The target is a nitroreductase family deazaflavin-dependent oxidoreductase from Terrabacteria group bacterium ANGP1, and the binder is a 118-residue nanobody. All structures and effects described here come from a prediction model, and real binding may differ.

Target sequence: MADWNASVIDDFHAKRGKGIGPWGDNLLLLTTRGAKSGQLRTTPLVYHRDGERYVIAASKGGAPTHPGWYHNLVKYRAAEIEVGTEKFKVRATPIPKGVERDRLYEAHGNVFAGFRDYPKKTKRIIPVVILERIR

Starting design: QVQLVESGGGLVQPGGSLRLSCAASGFTFSSYLMNWYRQVPGQGLEWVTSIDTGGSTKYADSVKGRFTVSRDNPKSTVSLQMNSLKPEDTGVYYCMAFNWYDIQNPHWGQGTQVTVSS

Residues are numbered sequentially along each chain, without an antibody numbering scheme. The starting design engages the target mainly through CDR3. Binder W100 lies against target F112, A113 and G114, Y101 meets target W23, V46, F112 and F115, and I103 meets target W23, P44 and L45. Binder Y37, L45, M96, P106 and W108 gather around target W4, while binder L33, W47, K58 and F98 contact target P22. Each variant is compared with the baseline, the best design up to that point.

## Variant 1: P106T

P106T, in CDR3, gives a poorer predicted binder. Threonine keeps the proline's contact with target W4, but other contacts shift: binder L33 leaves target P22, and W100 trades target F112 and A113 for D117 and Y118. Removing the proline ring may loosen the loop. The starting design remains the baseline.

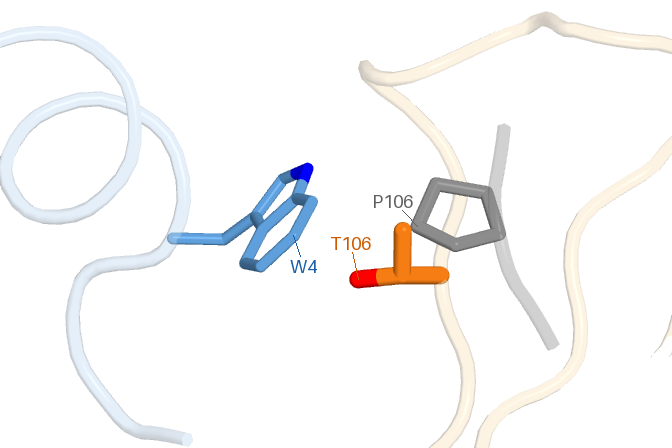
P106T beside target W4, with the old side chain in gray, the new one in orange and target residues in blue. These views use one predicted model apiece and draw its polar contacts as dashes; some don't hold up in repeat predictions, and the text doesn't count them.

## Variant 2: N35D and N99D

With N35D in CDR1 and N99D in CDR3, the nanobody is predicted to bind much more weakly. Before the changes, N35 only grazes target P22, and N99 rests against target Y118 and hydrogen-bonds to it through its own backbone. Afterward, the model cannot place the binder reliably, so there are no new contacts to interpret. Either added negative charge could be responsible, and neither is kept.

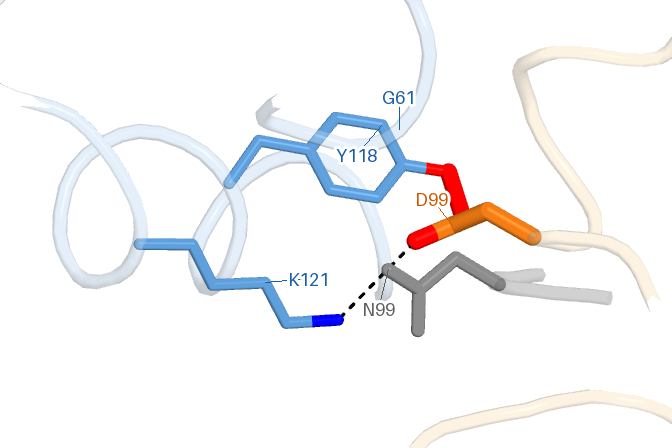
N99D with target G61, Y118 and K121.

## Variant 3: F98L

F98L, in CDR3, brings a predicted gain. Phenylalanine touches target P22 and W23, whereas leucine touches only W23. Next door, binder N99 gains a hydrogen bond to the backbone of target G61, although W100 loses target A113. The smaller side chain stays hydrophobic and may let the loop settle more favorably. This variant becomes the baseline.

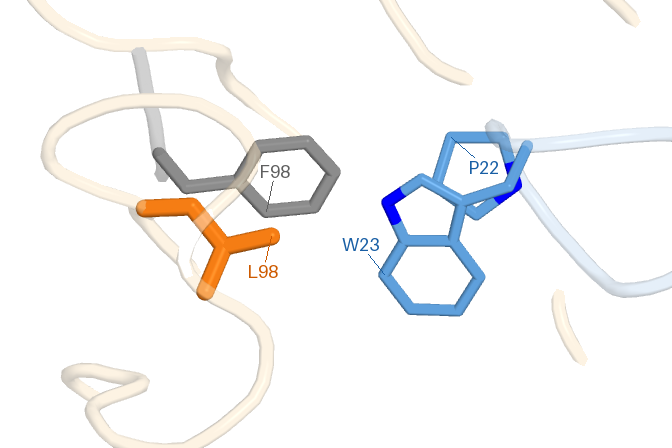
F98L with target P22 and W23.

## Variant 4: N35M and D102N

Combining N35M in CDR1 with D102N in CDR3 yields a predicted loss. M35 reaches target P22 and W23, where asparagine made little contact. D102 only skims target K60 and G61, while N102 rests on G61 and forms a backbone hydrogen bond to target Y118. However, binder N99 loses its packing with G61, and I103 loses its backbone hydrogen bond to target W4. New contacts may thus come at the expense of neighboring ones, but the two changes cannot be separated. Both are dropped.

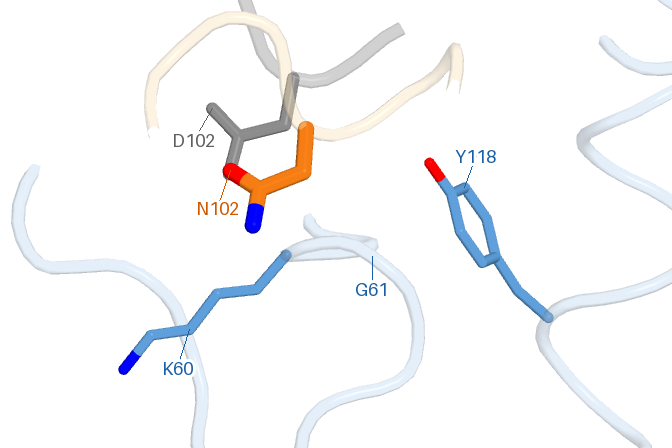
D102N with target K60, G61 and Y118.

## Variant 5: S50R and Y101F

The variant carrying S50R in CDR2 and Y101F in CDR3 is predicted to bind more weakly. Arginine lies against target P22 more fully than serine does, but binder K58 loses its hydrogen bond to the P22 backbone. Y101 contacts target W23, V46, F112, F115 and Y118, of which F101 retains only F115. The added charged bulk, the missing hydroxyl or both could unsettle the fit. The baseline stands.

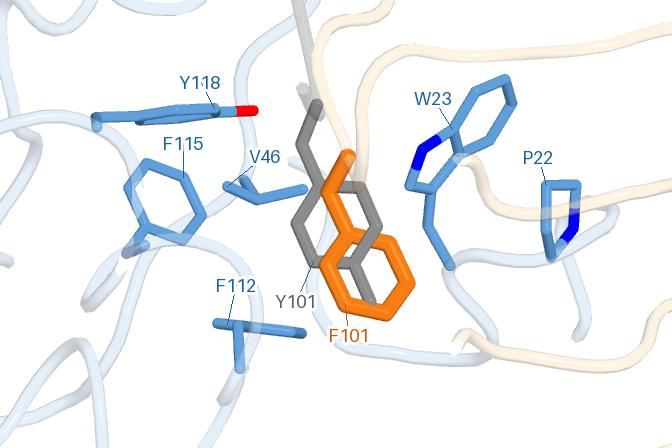
Y101F with target W23, V46, F112, F115 and Y118.

## Variant 6: L33V

Predicted binding is about the same with L33V, in CDR1. The shorter valine gives up leucine's contact with target P22, and binder Y101 loses its backbone hydrogen bond to target Y118. Meanwhile, binder S50 moves against P22 and T53 hydrogen-bonds to the backbone of target G114, which may compensate. The baseline keeps L33.

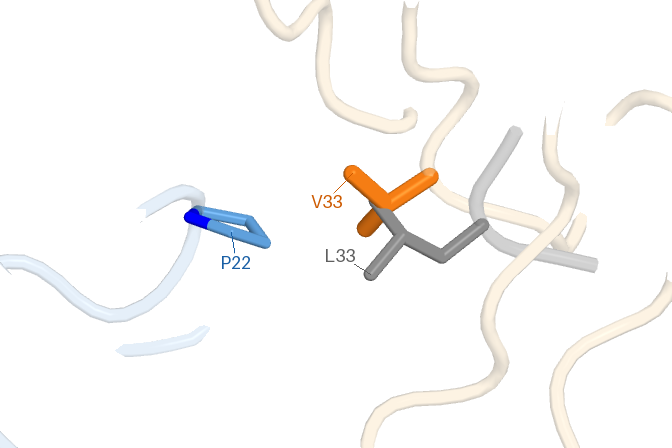
L33V beside target P22.

## Variant 7: I103M

I103M, in CDR3, leaves predicted binding essentially unchanged. Isoleucine occupies a hydrophobic patch formed by target V8, W23, L27, P44 and L45. Methionine covers most of it, losing target L45 and exchanging a backbone hydrogen bond to target W4 for packing against that residue. Binder Y37 and L45 also gain contacts with W4. The flexible nonpolar chain seems an adequate substitute, but it is not carried forward.

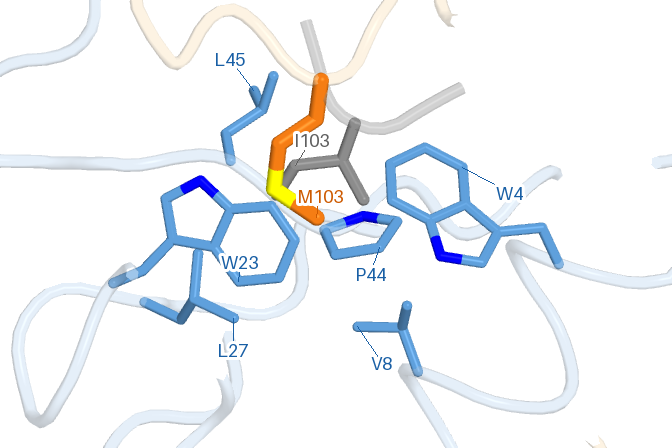
I103M among target W4, V8, W23, L27, P44 and L45.

## Variant 8: D102S

D102S, also in CDR3, is predicted to be neutral. Aspartate brushes target K60 and G61, and serine has similarly marginal contact with target G61 and Y118. The negative charge at this position apparently contributes little, despite the nearby lysine. D102 stays.

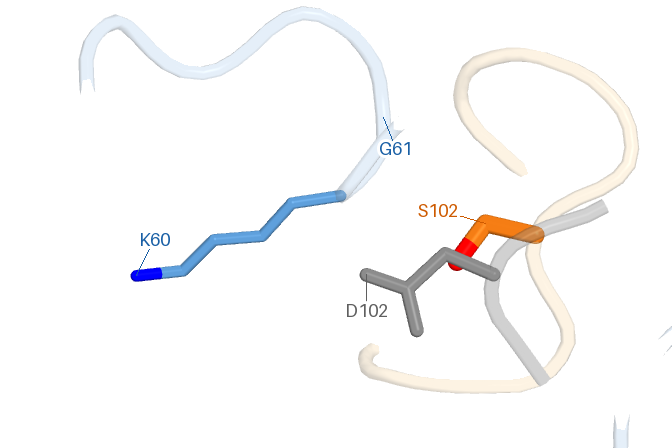
D102S near target K60 and G61.

## Variant 9: N35D

N35D on its own causes a large predicted loss. As in variant 2, the model finds no dependable binding arrangement, so this change is sufficient for such a result without N99D. Asparagine's slight contact with target P22 does not explain the sensitivity. One possibility is that a carboxylate here is buried without a compensating partner. The change is discarded.

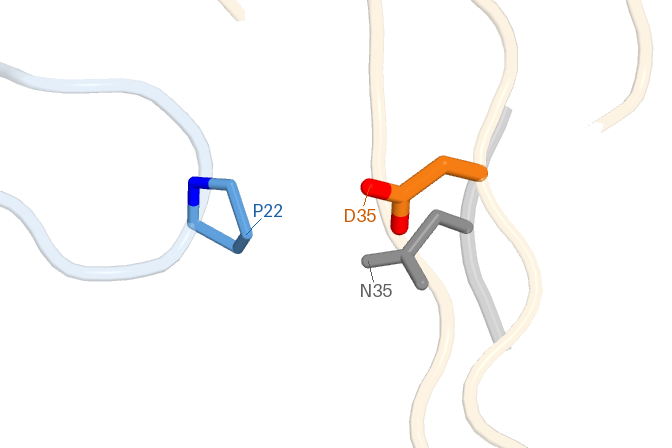
N35D near target P22.

## Variant 10: N35M and W100M

Pairing N35M with the CDR3 change W100M makes a poorer predicted binder. M35 again reaches target P22 and W23. W100 rests against target Y118 and forms a backbone hydrogen bond to it, whereas M100 only grazes target P22, W23 and V46. Binder N99 and Y101 also lose hydrogen bonds to the target. Losing the broad indole ring is a plausible cause, but N35M also appears in the predicted loss of variant 4. Neither change is retained.

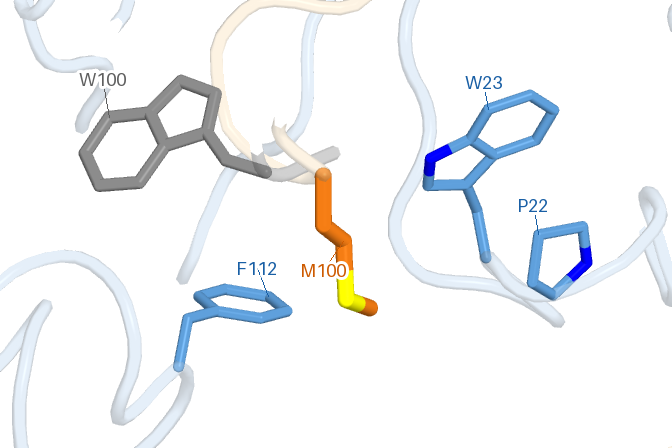
W100M with target P22, W23 and F112, the old binder overlaid on the new pose.

## Variant 11: Y101D

With Y101D, the nanobody is predicted to bind more tightly. Tyrosine lies against target W23, V46, F112 and F115. Aspartate keeps F115 and the backbone hydrogen bond to target Y118, and it adds hydrogen bonds to target S59 and the backbone of K60 and G61. Binder W100 also gains contact with F115. A small carboxylate is well suited to accepting hydrogen bonds from a loop, which probably outweighs the lost aromatic packing. The baseline now carries F98L and Y101D.

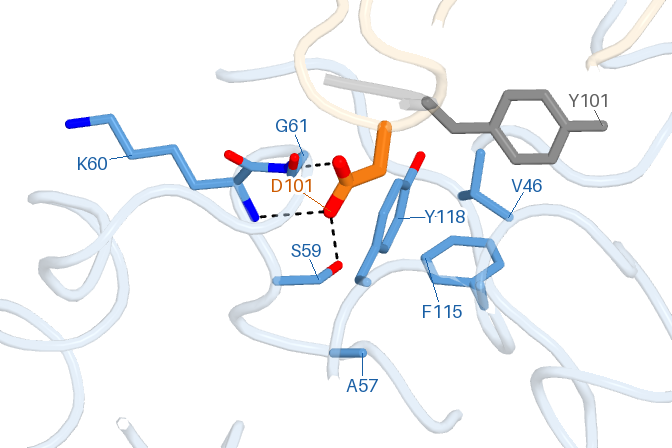
Y101D with target V46, S59, K60, G61, F115 and Y118.

## Variant 12: I103L

A predicted loss follows I103L. Leucine keeps target W23, P44 and the backbone hydrogen bond to W4, but it exchanges target V8 and L45 for L27. The two side chains have the same size and differ in branching, so shape seems to matter in this patch. The earlier tolerance of methionine could reflect its greater flexibility. Isoleucine is retained.

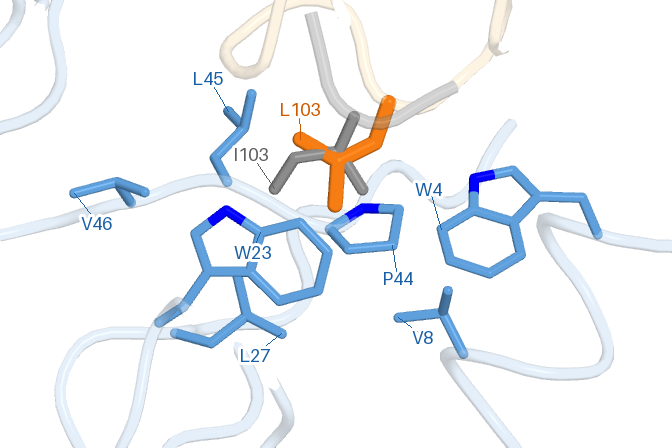
I103L among target W4, V8, W23, L27, P44 and L45.

## Variant 13: P106T

On the current baseline, P106T is again predicted to bind more weakly. Proline sits against target W4, while threonine makes only glancing contact. That contact survives in variant 1, so altered loop geometry may be the common cause. The baseline is unchanged.

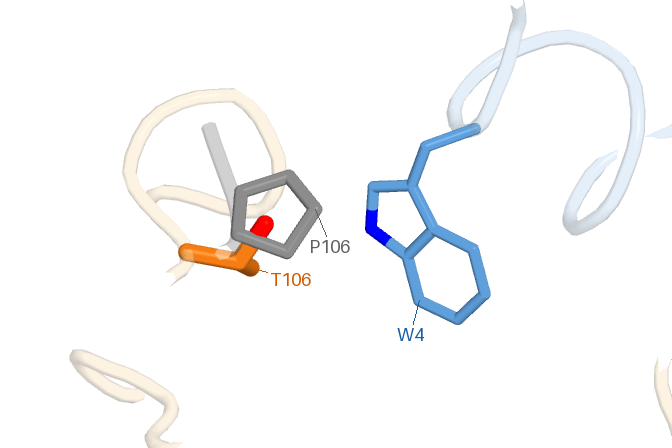
P106T near target W4.

## Variant 14: D101F

D101F produces a poorer predicted binder. Phenylalanine touches target S59, F115 and Y118, but aspartate's hydrogen bonds to target S59, K60, G61 and Y118 all disappear. Binder I103 also loses target V8. The result supports the inference that hydrogen bonding is worth more than aromatic bulk at this position, and D101 is kept.

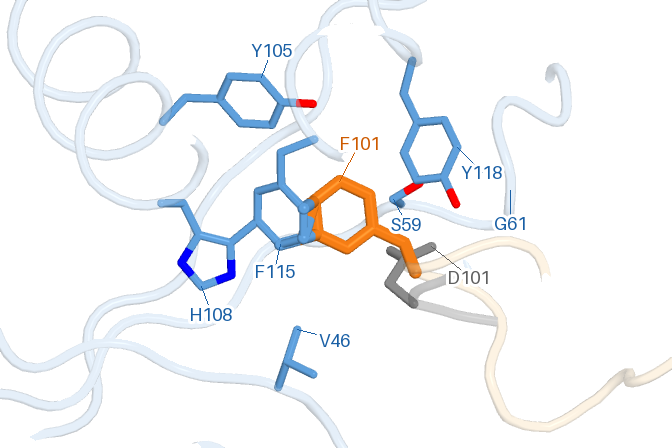
D101F with target V46, S59, G61, F115 and Y118.

## Variant 15: G54D and P106T

Together, G54D in CDR2 and P106T give a large predicted gain. G54 has no consistent target contact, whereas D54 rests against target A113, and nearby binder D52 gains hydrogen bonds to the backbone of target A113 and G114. T106 touches target W4, as proline does. Binder N99 and D101 lose their hydrogen bonds to target G61, and I103 loses its bond to W4.

This variant differs from variant 13 only by G54D, which points to that change as the source of the gain, perhaps through anchoring CDR2 against the target helix. G54D is not tested with proline at 106, so any benefit from threonine is unknown. Both changes enter the baseline.

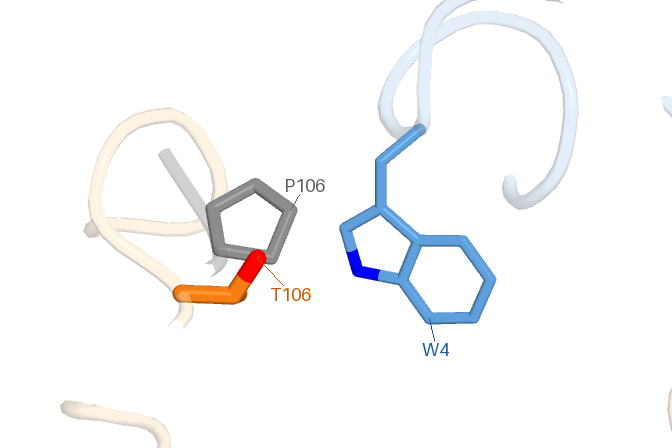
P106T with target W4.

## Variant 16: N99R and W100F

With N99R and W100F, the design is a far poorer predicted binder. N99 contacts target G61 and Y118. Arginine hydrogen-bonds to the G61 backbone but brings its positive charge close to target K121. F100 keeps target F112, G114, F115 and Y118, yet loses tryptophan's packing with target P22, W23 and V46. Binder D101 also loses its hydrogen bond to the V46 backbone. Charge repulsion and the smaller ring may both contribute, and both changes are dropped.

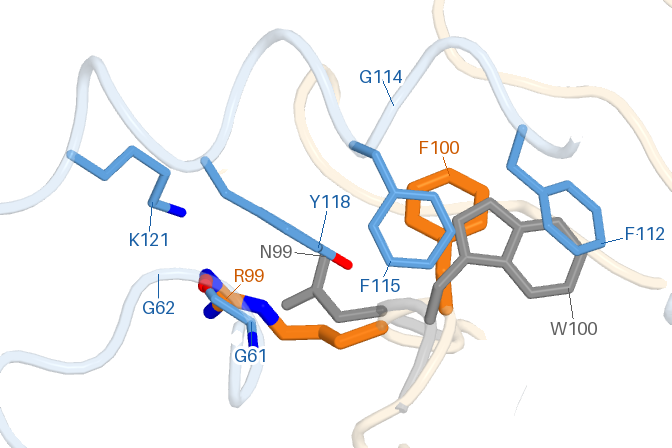
N99R and W100F with target G61, F112, G114, F115, Y118 and K121.

## Variant 17: S50G

S50G makes no appreciable difference to predicted binding. Serine only skirts target P22, and glycine has no lasting contact, suggesting that this side chain adds little. The baseline keeps S50.

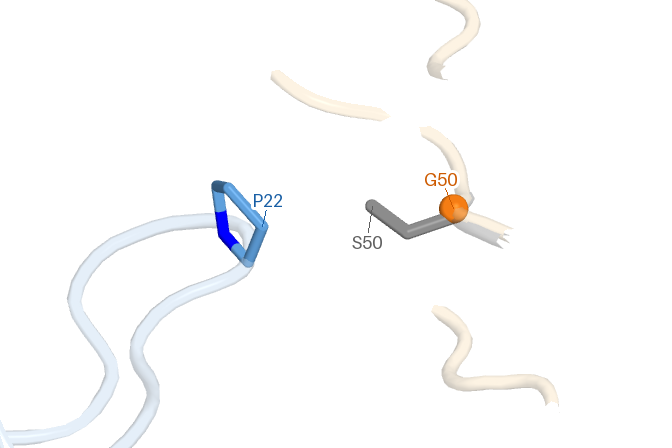
S50G near target P22.

## Final design and target preferences

The best design is variant 15, which carries G54D, F98L, Y101D and P106T. Its interface is modelled with confidence, and it is predicted to bind much more tightly than the starting design.

Final sequence: QVQLVESGGGLVQPGGSLRLSCAASGFTFSSYLMNWYRQVPGQGLEWVTSIDTDGSTKYADSVKGRFTVSRDNPKSTVSLQMNSLKPEDTGVYYCMALNWDDIQNTHWGQGTQVTVSS

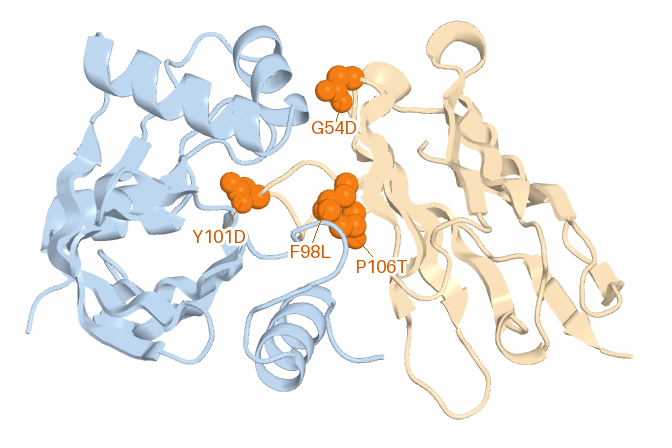
The final complex, with the target in pale blue, the binder in pale orange and side chains that differ from the start as orange spheres.

The predictions favor a hydrophobic CDR3 core supported by polar contacts. Binder W100 spans target P22, W23, V46, F112, G114, F115 and Y118, and both variants with a smaller residue there fare worse, though each carries a second change. Leucine is preferred to phenylalanine at binder 98, against target W23. Isoleucine suits binder 103, near target V8, W23 and P44, with methionine tolerated. Binder Y37, T106 and W108 cover target W4.

Aspartate is favored over an aromatic ring at binder 101, although its hydrogen-bond partner shifts from the target S59–G61 loop to the V46 backbone in the final model. It is also favored at binder 54, where it accompanies hydrogen bonds from binder D52 and T53 to the target A113–D117 stretch. Binder positions 33, 50 and 102 tolerate the smaller residues tried.

The predictions argue against aspartate at binder 35, leucine at 103, phenylalanine at 101 and P106T without G54D. With less certainty, they also disfavor methionine at 35, arginine at 50, and a positive charge at 99 next to target K121.